Scientist: A lone tryptophan sits near the end of our target, a DUF2267 domain-containing protein from Glycomyces. How does the minibinder meet it?

The target sequence is: MNEPAIFRDAIRAVAFGDGATARRIHDDLDEAAHERLFAFAIAVMSVCIEHRFAEDATHEAFRAFANEMREDFRDADPPPKPLAVEVVLRGFAGEDHLLDEIPVEDQTVLRYPLIRKIVADDPELQAGFDGVLDQAEALLEAWAEQEP

The starting binder is: MKKEDIRLRGLLFKLKYLKSQNPEFGKEQIEEIRELIRSDDPDKKKLALEVGREALKEYYENYRR

Structure prediction before any mutation:
């Protein structure tokens, strides 16, 4: 099993809206692999958020984005909660205390919708998605550099 | 949004998720990271990253199955 390639394929499938491929890969992973993929997904989401809001990380921008996600994902089951989207974005922008105000499950469930929405809106991220994956792998390495 | 902050924010997000799975894990380290990054001081941000990395090491040694 080449786990880095499998994880890259899983997240690419999410980012480009290939639900069938994403589900197939997730169904084949054991629990330990799911935990490692979760960490990679958080890293990819982080890179996407940083890119999307590099120039405009205001509360108004976050609220507008949350409203767009509500509309774009209105048929999802369950649909993303706009307040949770705003809380996650504001937390990444520096107000991390807000992350204590909603259940962790309402935050972590957003990792794939955030990746999908940000990539779908940005042709440069689509064209350079391998670069996003590379940056996310570098984040994982930075977080685990002192692991035994 | 700064690249240096993304490393800390992603790490903090991950630590909070791990704490949700093991409520006794990480409470003091998460609070210490929050205090360190409140001042927007680059040296304190570097220390916060180190605190978070050590917390992950503790998690893998004592909580992961």
């Amino acid at each position: 099993m080449n786990e880095p390639a499998i994880f890259r394929d899983a997240i690419r499938a999410v980012a480009f809206g290939d639900g069938a491929t994403a589900r197939r890969i997730h169904d084949d992973l054991d629990e330990a692999a799911h935990e490692r993929l979760f960490a990679f997904a958080i890293a990819v989401m982080s890179v996407c958020i940083e890119h999307r809001f590099a120039e405009d990380a205001t509360h108004e921008a976050f609220r507008a984005f949350a409203n767009e996600m509500r509309e774009d994902f209105r048929d999802a089951d369950p649909p993303p909660k706009p307040l949770a989207v705003e809380v996650v974005l504001r937390g990444f922008a520096g107000e991390d205390h807000l992350l204590d105000e909603i259940p962790v499950e309402d935050q972590t469930v957003l990792r794939y919708p955030l990746i999908r929405k940000i990539v779908a809106d940005d042709p440069e991220l689509q064209a350079g998605f391998d670069g996003v994956l590379d940056q996310a792998e570098a984040l994982l390495e930075a977080w685990a550099e002192q692991e035994p | 949004m700064k690249k240096e902050d993304i490393r800390l924010r992603g790490l903090l997000f991950k630590l909070k998720y791990l704490k949700s799975q093991n409520p006794e894990f990480g409470k003091e380290q998460i609070e210490e990271i929050r205090e360190l990054i409140r001042s927007d001081d680059p040296d304190k941000k570097k220390l916060a990253l180190e605190v978070g990395r050590e917390a992950l090491k503790e998690y893998y040694e004592n909580y992961r199955r």

Colleague: That is target W143, which the binder's first and third helices both touch. The first helix also covers hydrophobic target residues such as I42 and F92 and reaches the acidic D96 and D100. All structures and outcomes here come from computation, with no assay behind them.

Scientist: Which way does affinity move with the binder swaps G10M and Y17F?

Colleague: Sharply downward, in the prediction. In the first helix, G10 lightly brushes target I42, S46, F92 and W143, while Y17 rests against target F38 and T108. The mutant cannot be placed reliably. Methionine may crowd the interface, or the tyrosine hydroxyl may be missed.

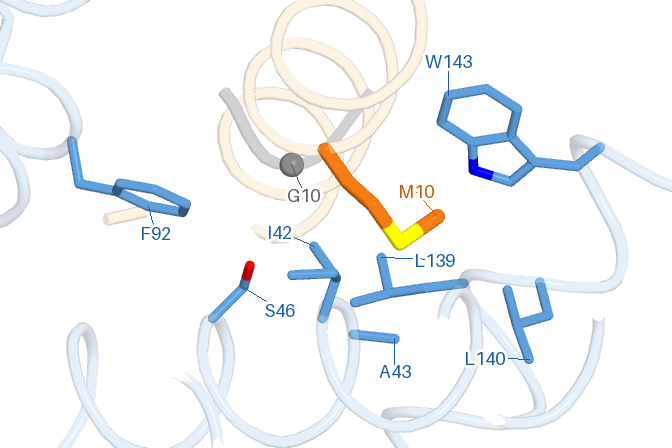
Binder G10M is shown near target I42, S46, F92 and W143, with the old side chain gray, the new one orange and target residues blue. Here and below, any dashes link polar atoms that lie close in one sampled model; the description keeps to bonds found in a majority of the models.

Scientist: Should I prioritize R53Q?

Colleague: No particular reason; predicted binding is about the same. In the third helix, glutamine keeps arginine's hydrogen bond to the target's A142 backbone and its contact with W143, which may be enough. Contact with target E145 goes, as does binder K16's salt bridge to target D96. The starting sequence remains the working design.

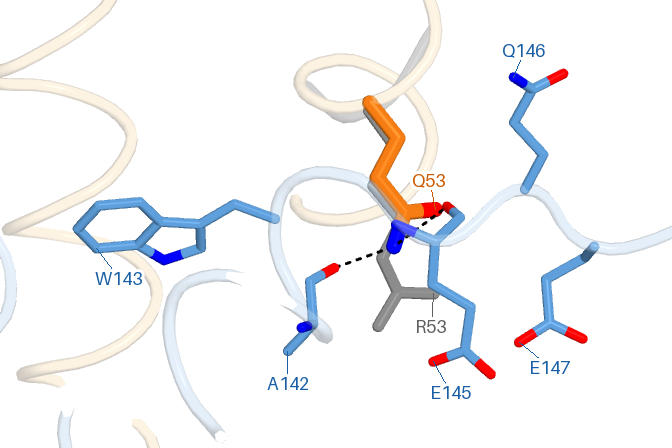
Binder R53Q is shown beside target A142, W143 and E145.

Scientist: For I6L with R34K, what is the direction of any change?

Colleague: Downward: modelled binding deteriorates. I6, in the first helix, lies against target S46 and E50, and R34, in the second, forms salt bridges with target D96 and D100. No dependable pose emerges for the mutant. Both swaps are conservative, so isoleucine's branching or arginine's broad charged tip may matter.

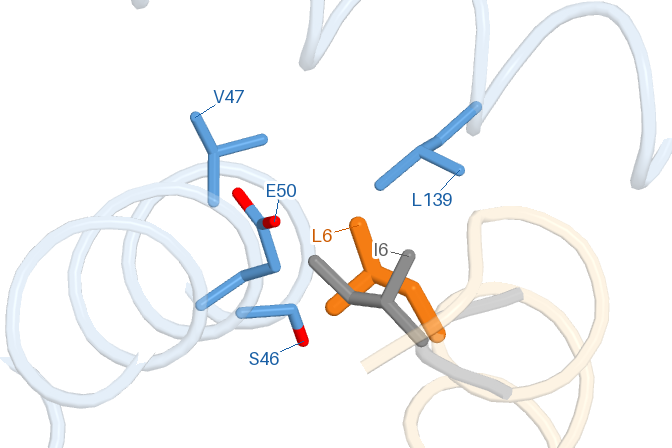
Binder I6L is shown with target S46, V47, E50 and L139.

Scientist: Where does affinity go with Y17M alone?

Colleague: Far downward, as computed. The binder's ring lies against target F38 and T108, and with methionine the complex becomes uncertain. A flexible chain probably cannot replace that flat aromatic surface.

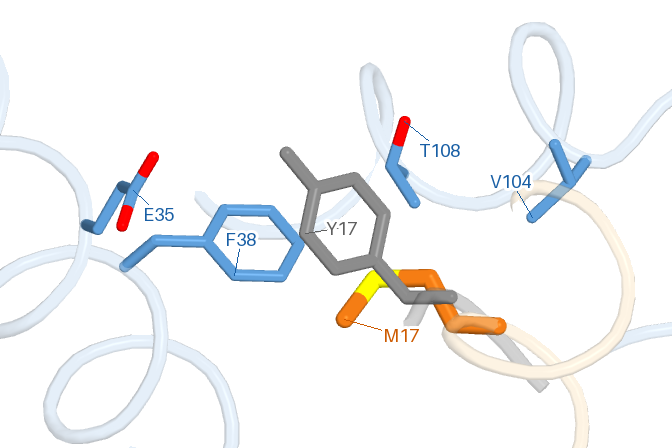
Binder Y17M is shown among target E35, F38, V104 and T108.

Scientist: Is F13I one to prioritize?

Colleague: No, predicted binding falls steeply. F13 reaches from the first helix in among target I42, M45, F92, Q107 and T108. The mutant has no trustworthy placement, but isoleucine is plausibly too short to fill that largely hydrophobic pocket.

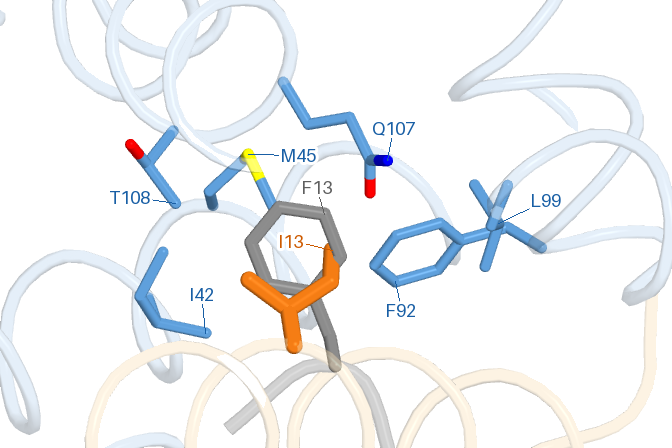
Binder F13I is shown with target I42, M45, F92, Q107 and T108.

Scientist: How does binding change for I6S?

Colleague: It deteriorates greatly in the prediction. Serine is small and polar, so it probably gives up isoleucine's packing against target S46 and E50, though the mutant's pose is too uncertain to confirm that.

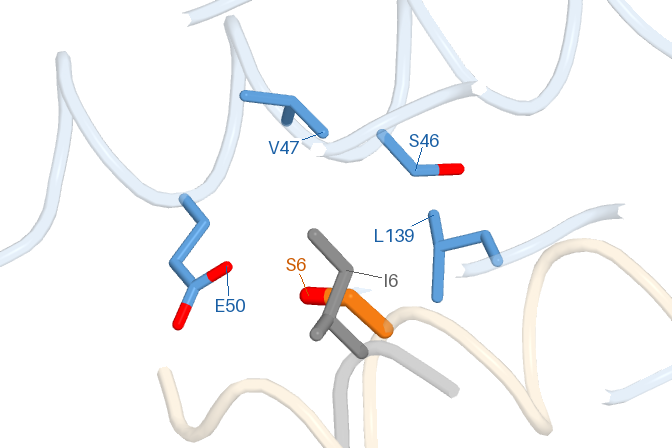
Binder I6S is shown near target S46, V47 and E50.

Scientist: Which way does affinity move with Y17W and I37V?

Colleague: Downward, by the prediction. Tryptophan may be too bulky where tyrosine meets target F38 and T108. However, I37, in the second helix, has no lasting target contact and could matter to the binder's own fold. The mutant offers no reliable structure to consult.

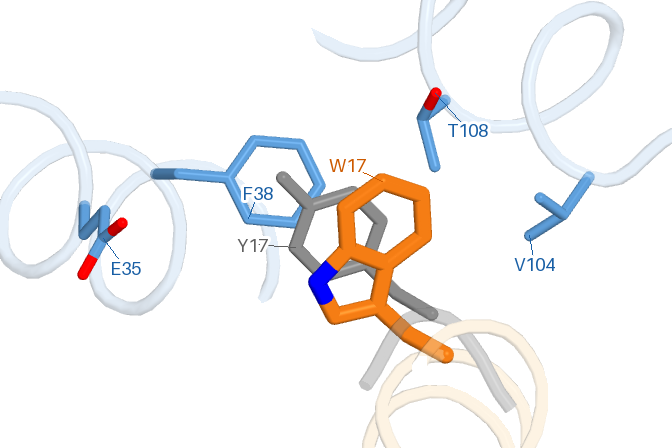
Binder Y17W is shown beside target F38, V104 and T108.

Scientist: Should I prioritize L11Q with K14L?

Colleague: Yes, predicted binding rises, and this becomes the working design. Both sit in the first helix. Q11 touches target W143 as leucine does, while L14 keeps lysine's contacts with target A39 and W143 and adds F38. Leucine plausibly suits that nonpolar patch better than a charge, though neither swap is isolated. Elsewhere, binder M1 gains target F62, and binder K16 loses its salt bridge to target D96.

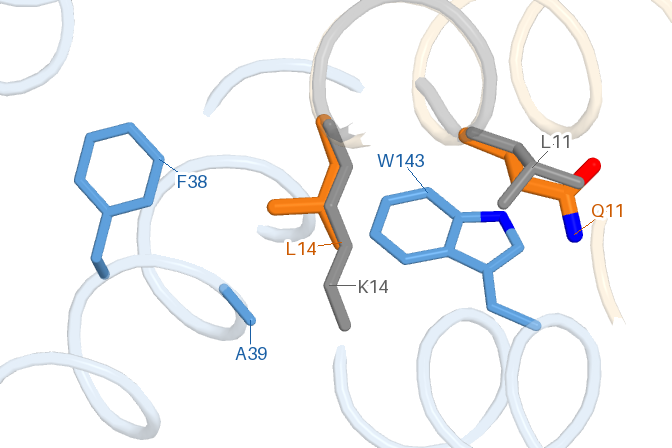
Binder K14L and L11Q are shown with target F38, A39 and W143.

Scientist: For Q11I with R64K, which way does binding go?

Colleague: Downward, as modelled. Binder position 11 still touches target W143, and position 64, in the binder's tail, has no steady partner before or after. Binder R53 loses a hydrogen bond to the target's E145 backbone, but contacts at the swapped positions don't explain the decline.

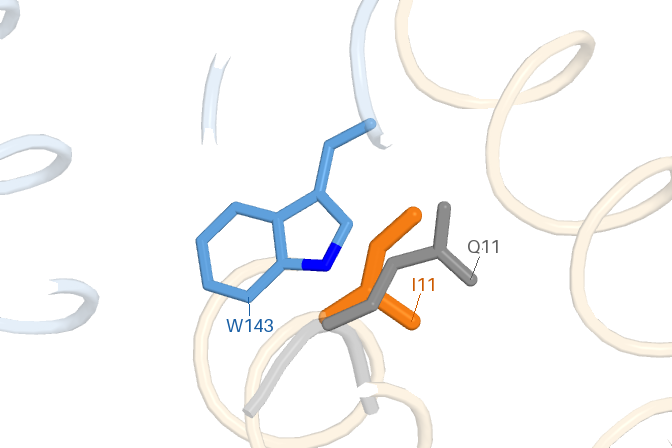
Binder Q11I is shown next to target W143.

Scientist: Where does affinity move with R7G?

Colleague: Upward, in the prediction, so the working design takes it. This first-helix position gives up contact with target L139 but keeps its backbone hydrogen bond to target W143. Binder M1 gains target F53, and binder I6 gains target F92. Removing the long side chain may let the helix settle more snugly.

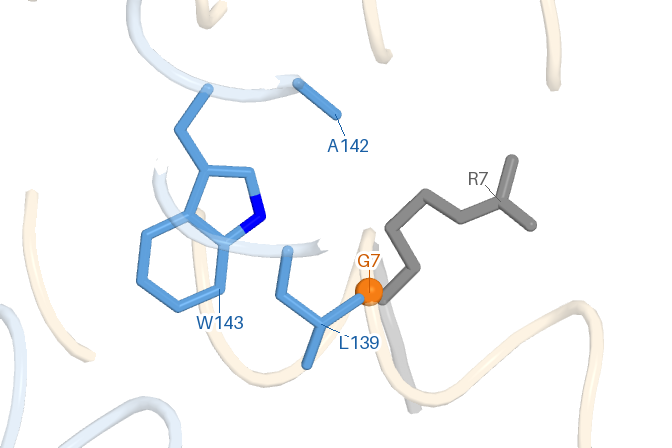
Binder R7G is shown with target L139, A142 and W143.

Scientist: Does K16H with S20F deserve priority?

Colleague: No, expected binding falls a long way. Late in the first helix, histidine keeps lysine's contact with target L99 and hydrogen bonds to its backbone, but the salt bridge to target D100 becomes simple contact. F20 touches target V104 just as serine does. Binder R65 also loses its salt bridge to target E31. Lost charge pairing or added bulk could be responsible.

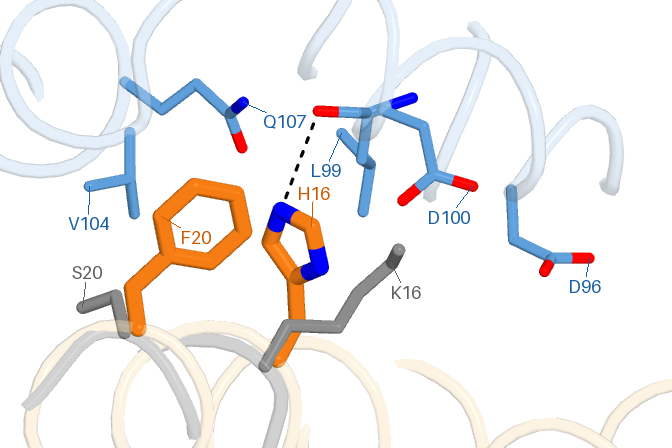
Binder K16H and S20F are shown near target L99, D100 and V104.

Scientist: What is the direction of any change for R34Y with R65Y?

Colleague: Strongly downward for predicted binding. Y34 still touches target D96 and hydrogen bonds to D100, but arginine's salt bridges to them vanish. In the tail, Y65 loses the pairing with target E31. Binder Y59 gains contact with target E35, yet neutral rings seem poor substitutes for positive charges facing these acids.

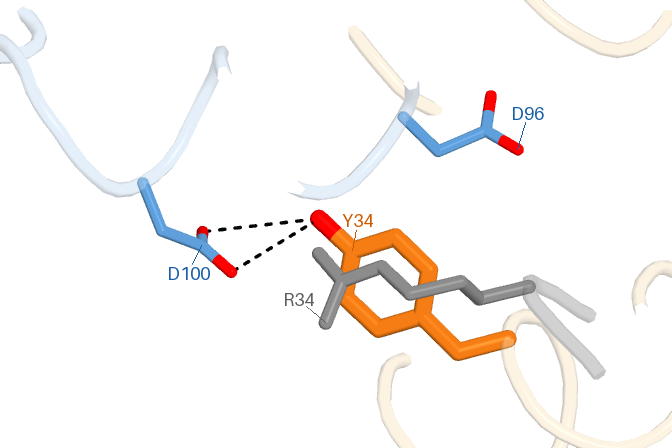
Binder R34Y is shown with target D96 and D100.

Scientist: Which way does I6F move affinity?

Colleague: Downward, as computed. The ring keeps target E50 and F92, leaves S46 and reaches I49 and A54. Binder Q11 and L49 gain interactions with target W143, but binder M1 loses target I49 and F53. The larger side chain may compete with M1 for that surface.

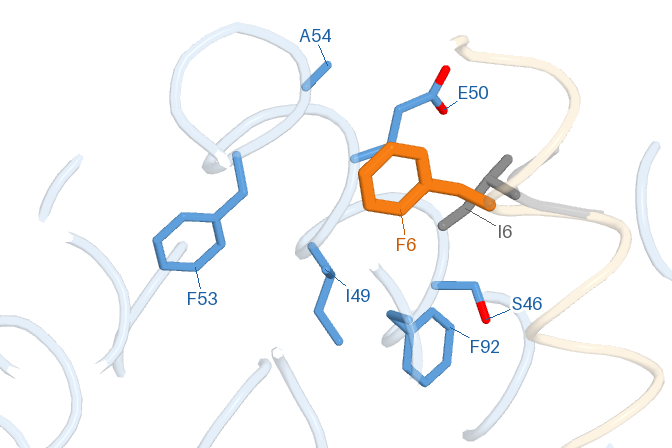
Binder I6F is shown among target I49, E50, F53, A54 and F92.

Scientist: Should I prioritize the binder's E50K together with R53Q?

Colleague: Yes, predicted binding rises, and both join the working design. In this background, binder R53 only leans on target W143, A144 and Q146, whereas Q53 hydrogen bonds to the target's A142 backbone and touches W143 and E145. Binder position 50, also in the third helix, has no steady target contact either way, though lysine may suit this acidic target from a distance. R53Q alone is neutral in the starting design, so the gain could reflect E50K, the changed background or both.

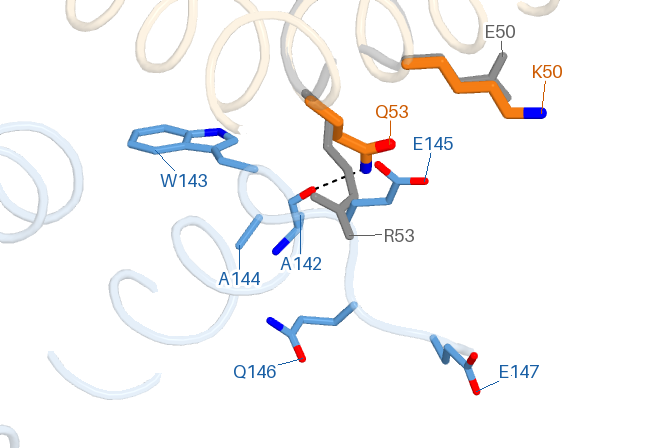
Binder R53Q and E50K are shown with target A142, W143, A144 and E145.

Scientist: For G7L with G10Y, how does binding change?

Colleague: It deteriorates severely in the prediction. L7 touches target L139 and A142 but loses the backbone hydrogen bond to W143. Where glycine only grazes the target, Y10 presses on its I42, A43, L139 and W143 and hydrogen bonds to its A39 backbone. Despite other gains, binder I6, F13 and Q53 lose target F92, M45 and E145, respectively. The added bulk may wedge the helix out of position.

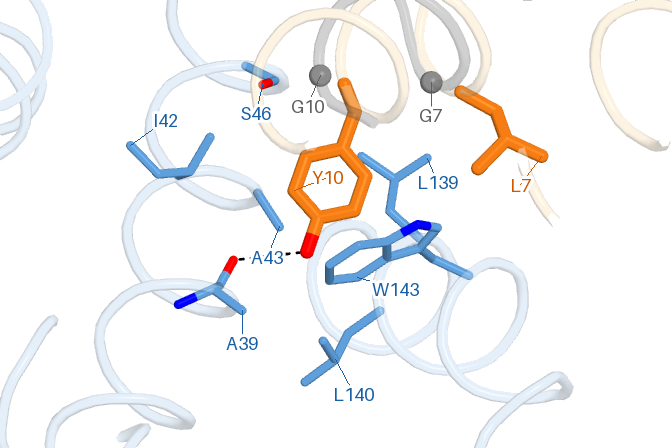
Binder G10Y and G7L are shown near target A39, I42, L139 and W143.

Scientist: Where does affinity go with G7A and R64V?

Colleague: Downward, as modelled. A7 keeps the backbone hydrogen bond to target W143. V64 removes a positive charge near target R36 and just brushes E35. However, binder I6 loses target F92, and binder R65 loses its salt bridge to target E31, so either swap could carry the cost.

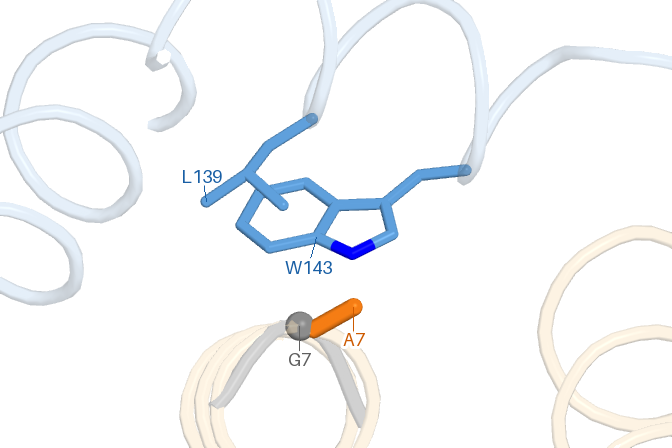
Binder G7A is shown beside target L139 and W143.

Scientist: Is R64S worth prioritizing?

Colleague: Not particularly; predicted binding stays about level, and the working design keeps R64. Serine replaces the like-charge encounter with target R36 by a hydrogen bond to target E35, which binder Y59 also comes to rest against. Binder L12 loses target D96, perhaps offsetting those gains.

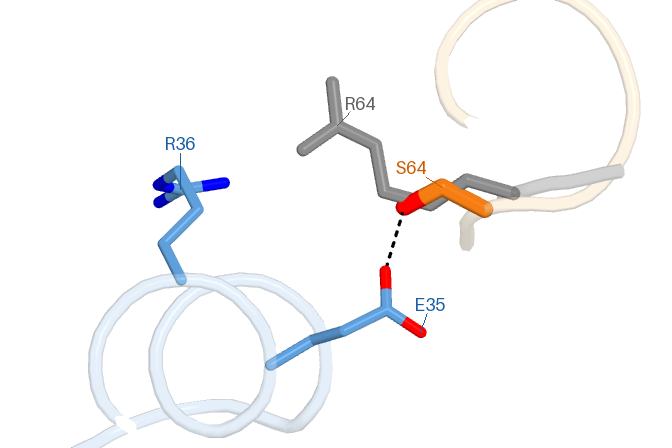
Binder R64S is shown with target E35 and R36.

Scientist: For M1F, what is the direction of any change?

Colleague: Downward: computed binding deteriorates. At the binder's N-terminus, phenylalanine retains methionine's contacts with target I49, F53, F92 and A93 and adds E50, A57 and F62. Those contacts don't explain the loss, though flexible methionine may fit with less strain.

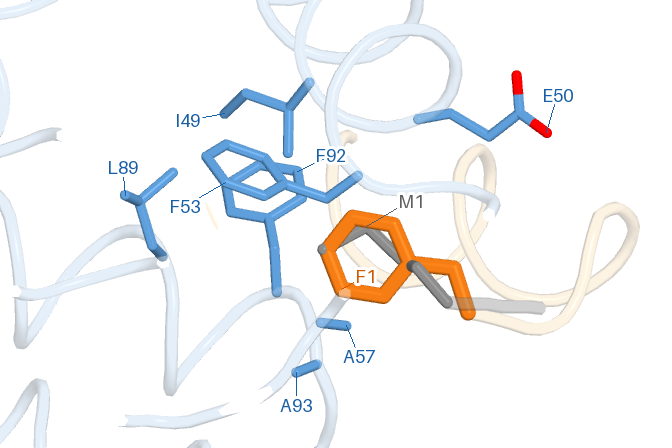
Binder M1F is shown among target I49, F53, A57, F92 and A93.

Scientist: Which design comes out best overall?

Colleague: The one carrying R7G, L11Q, K14L, E50K and R53Q. It is predicted to bind far better than the start, with a confidently modelled interface.

Its sequence is: MKKEDIGLRGQLFLLKYLKSQNPEFGKEQIEEIRELIRSDDPDKKKLALKVGQEALKEYYENYRR

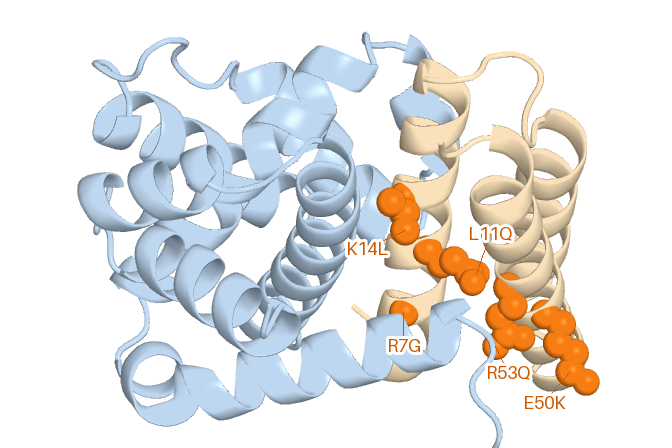
The final complex is shown with the target pale blue, the binder pale orange and side chains that differ from the start as orange spheres.

Scientist: So what does this target want from a binder?

Colleague: The predictions favor a closely seated first helix with well-matched hydrophobic shapes. That means binder F13 in the pocket around target I42, M45 and F92, binder Y17 against target F38, and binder M1 and I6 near target F92. Glycine is favored over arginine at binder position 7. Paired swaps suggest, less firmly, glycine at 10, glutamine at 11 and leucine at 14, with Q53 beside target W143 and lysine at binder position 50.

Around that core, the predictions appear to favor positive charges facing acids: binder K16 and R34 at the target's D96 and D100 patch, and binder R65 at target E31. They argue against neutralizing those charges, removing the rings at binder positions 13 and 17, shrinking position 6 to serine, or adding bulk at 1, 6 and the glycines, even when the larger residue touches more of the target.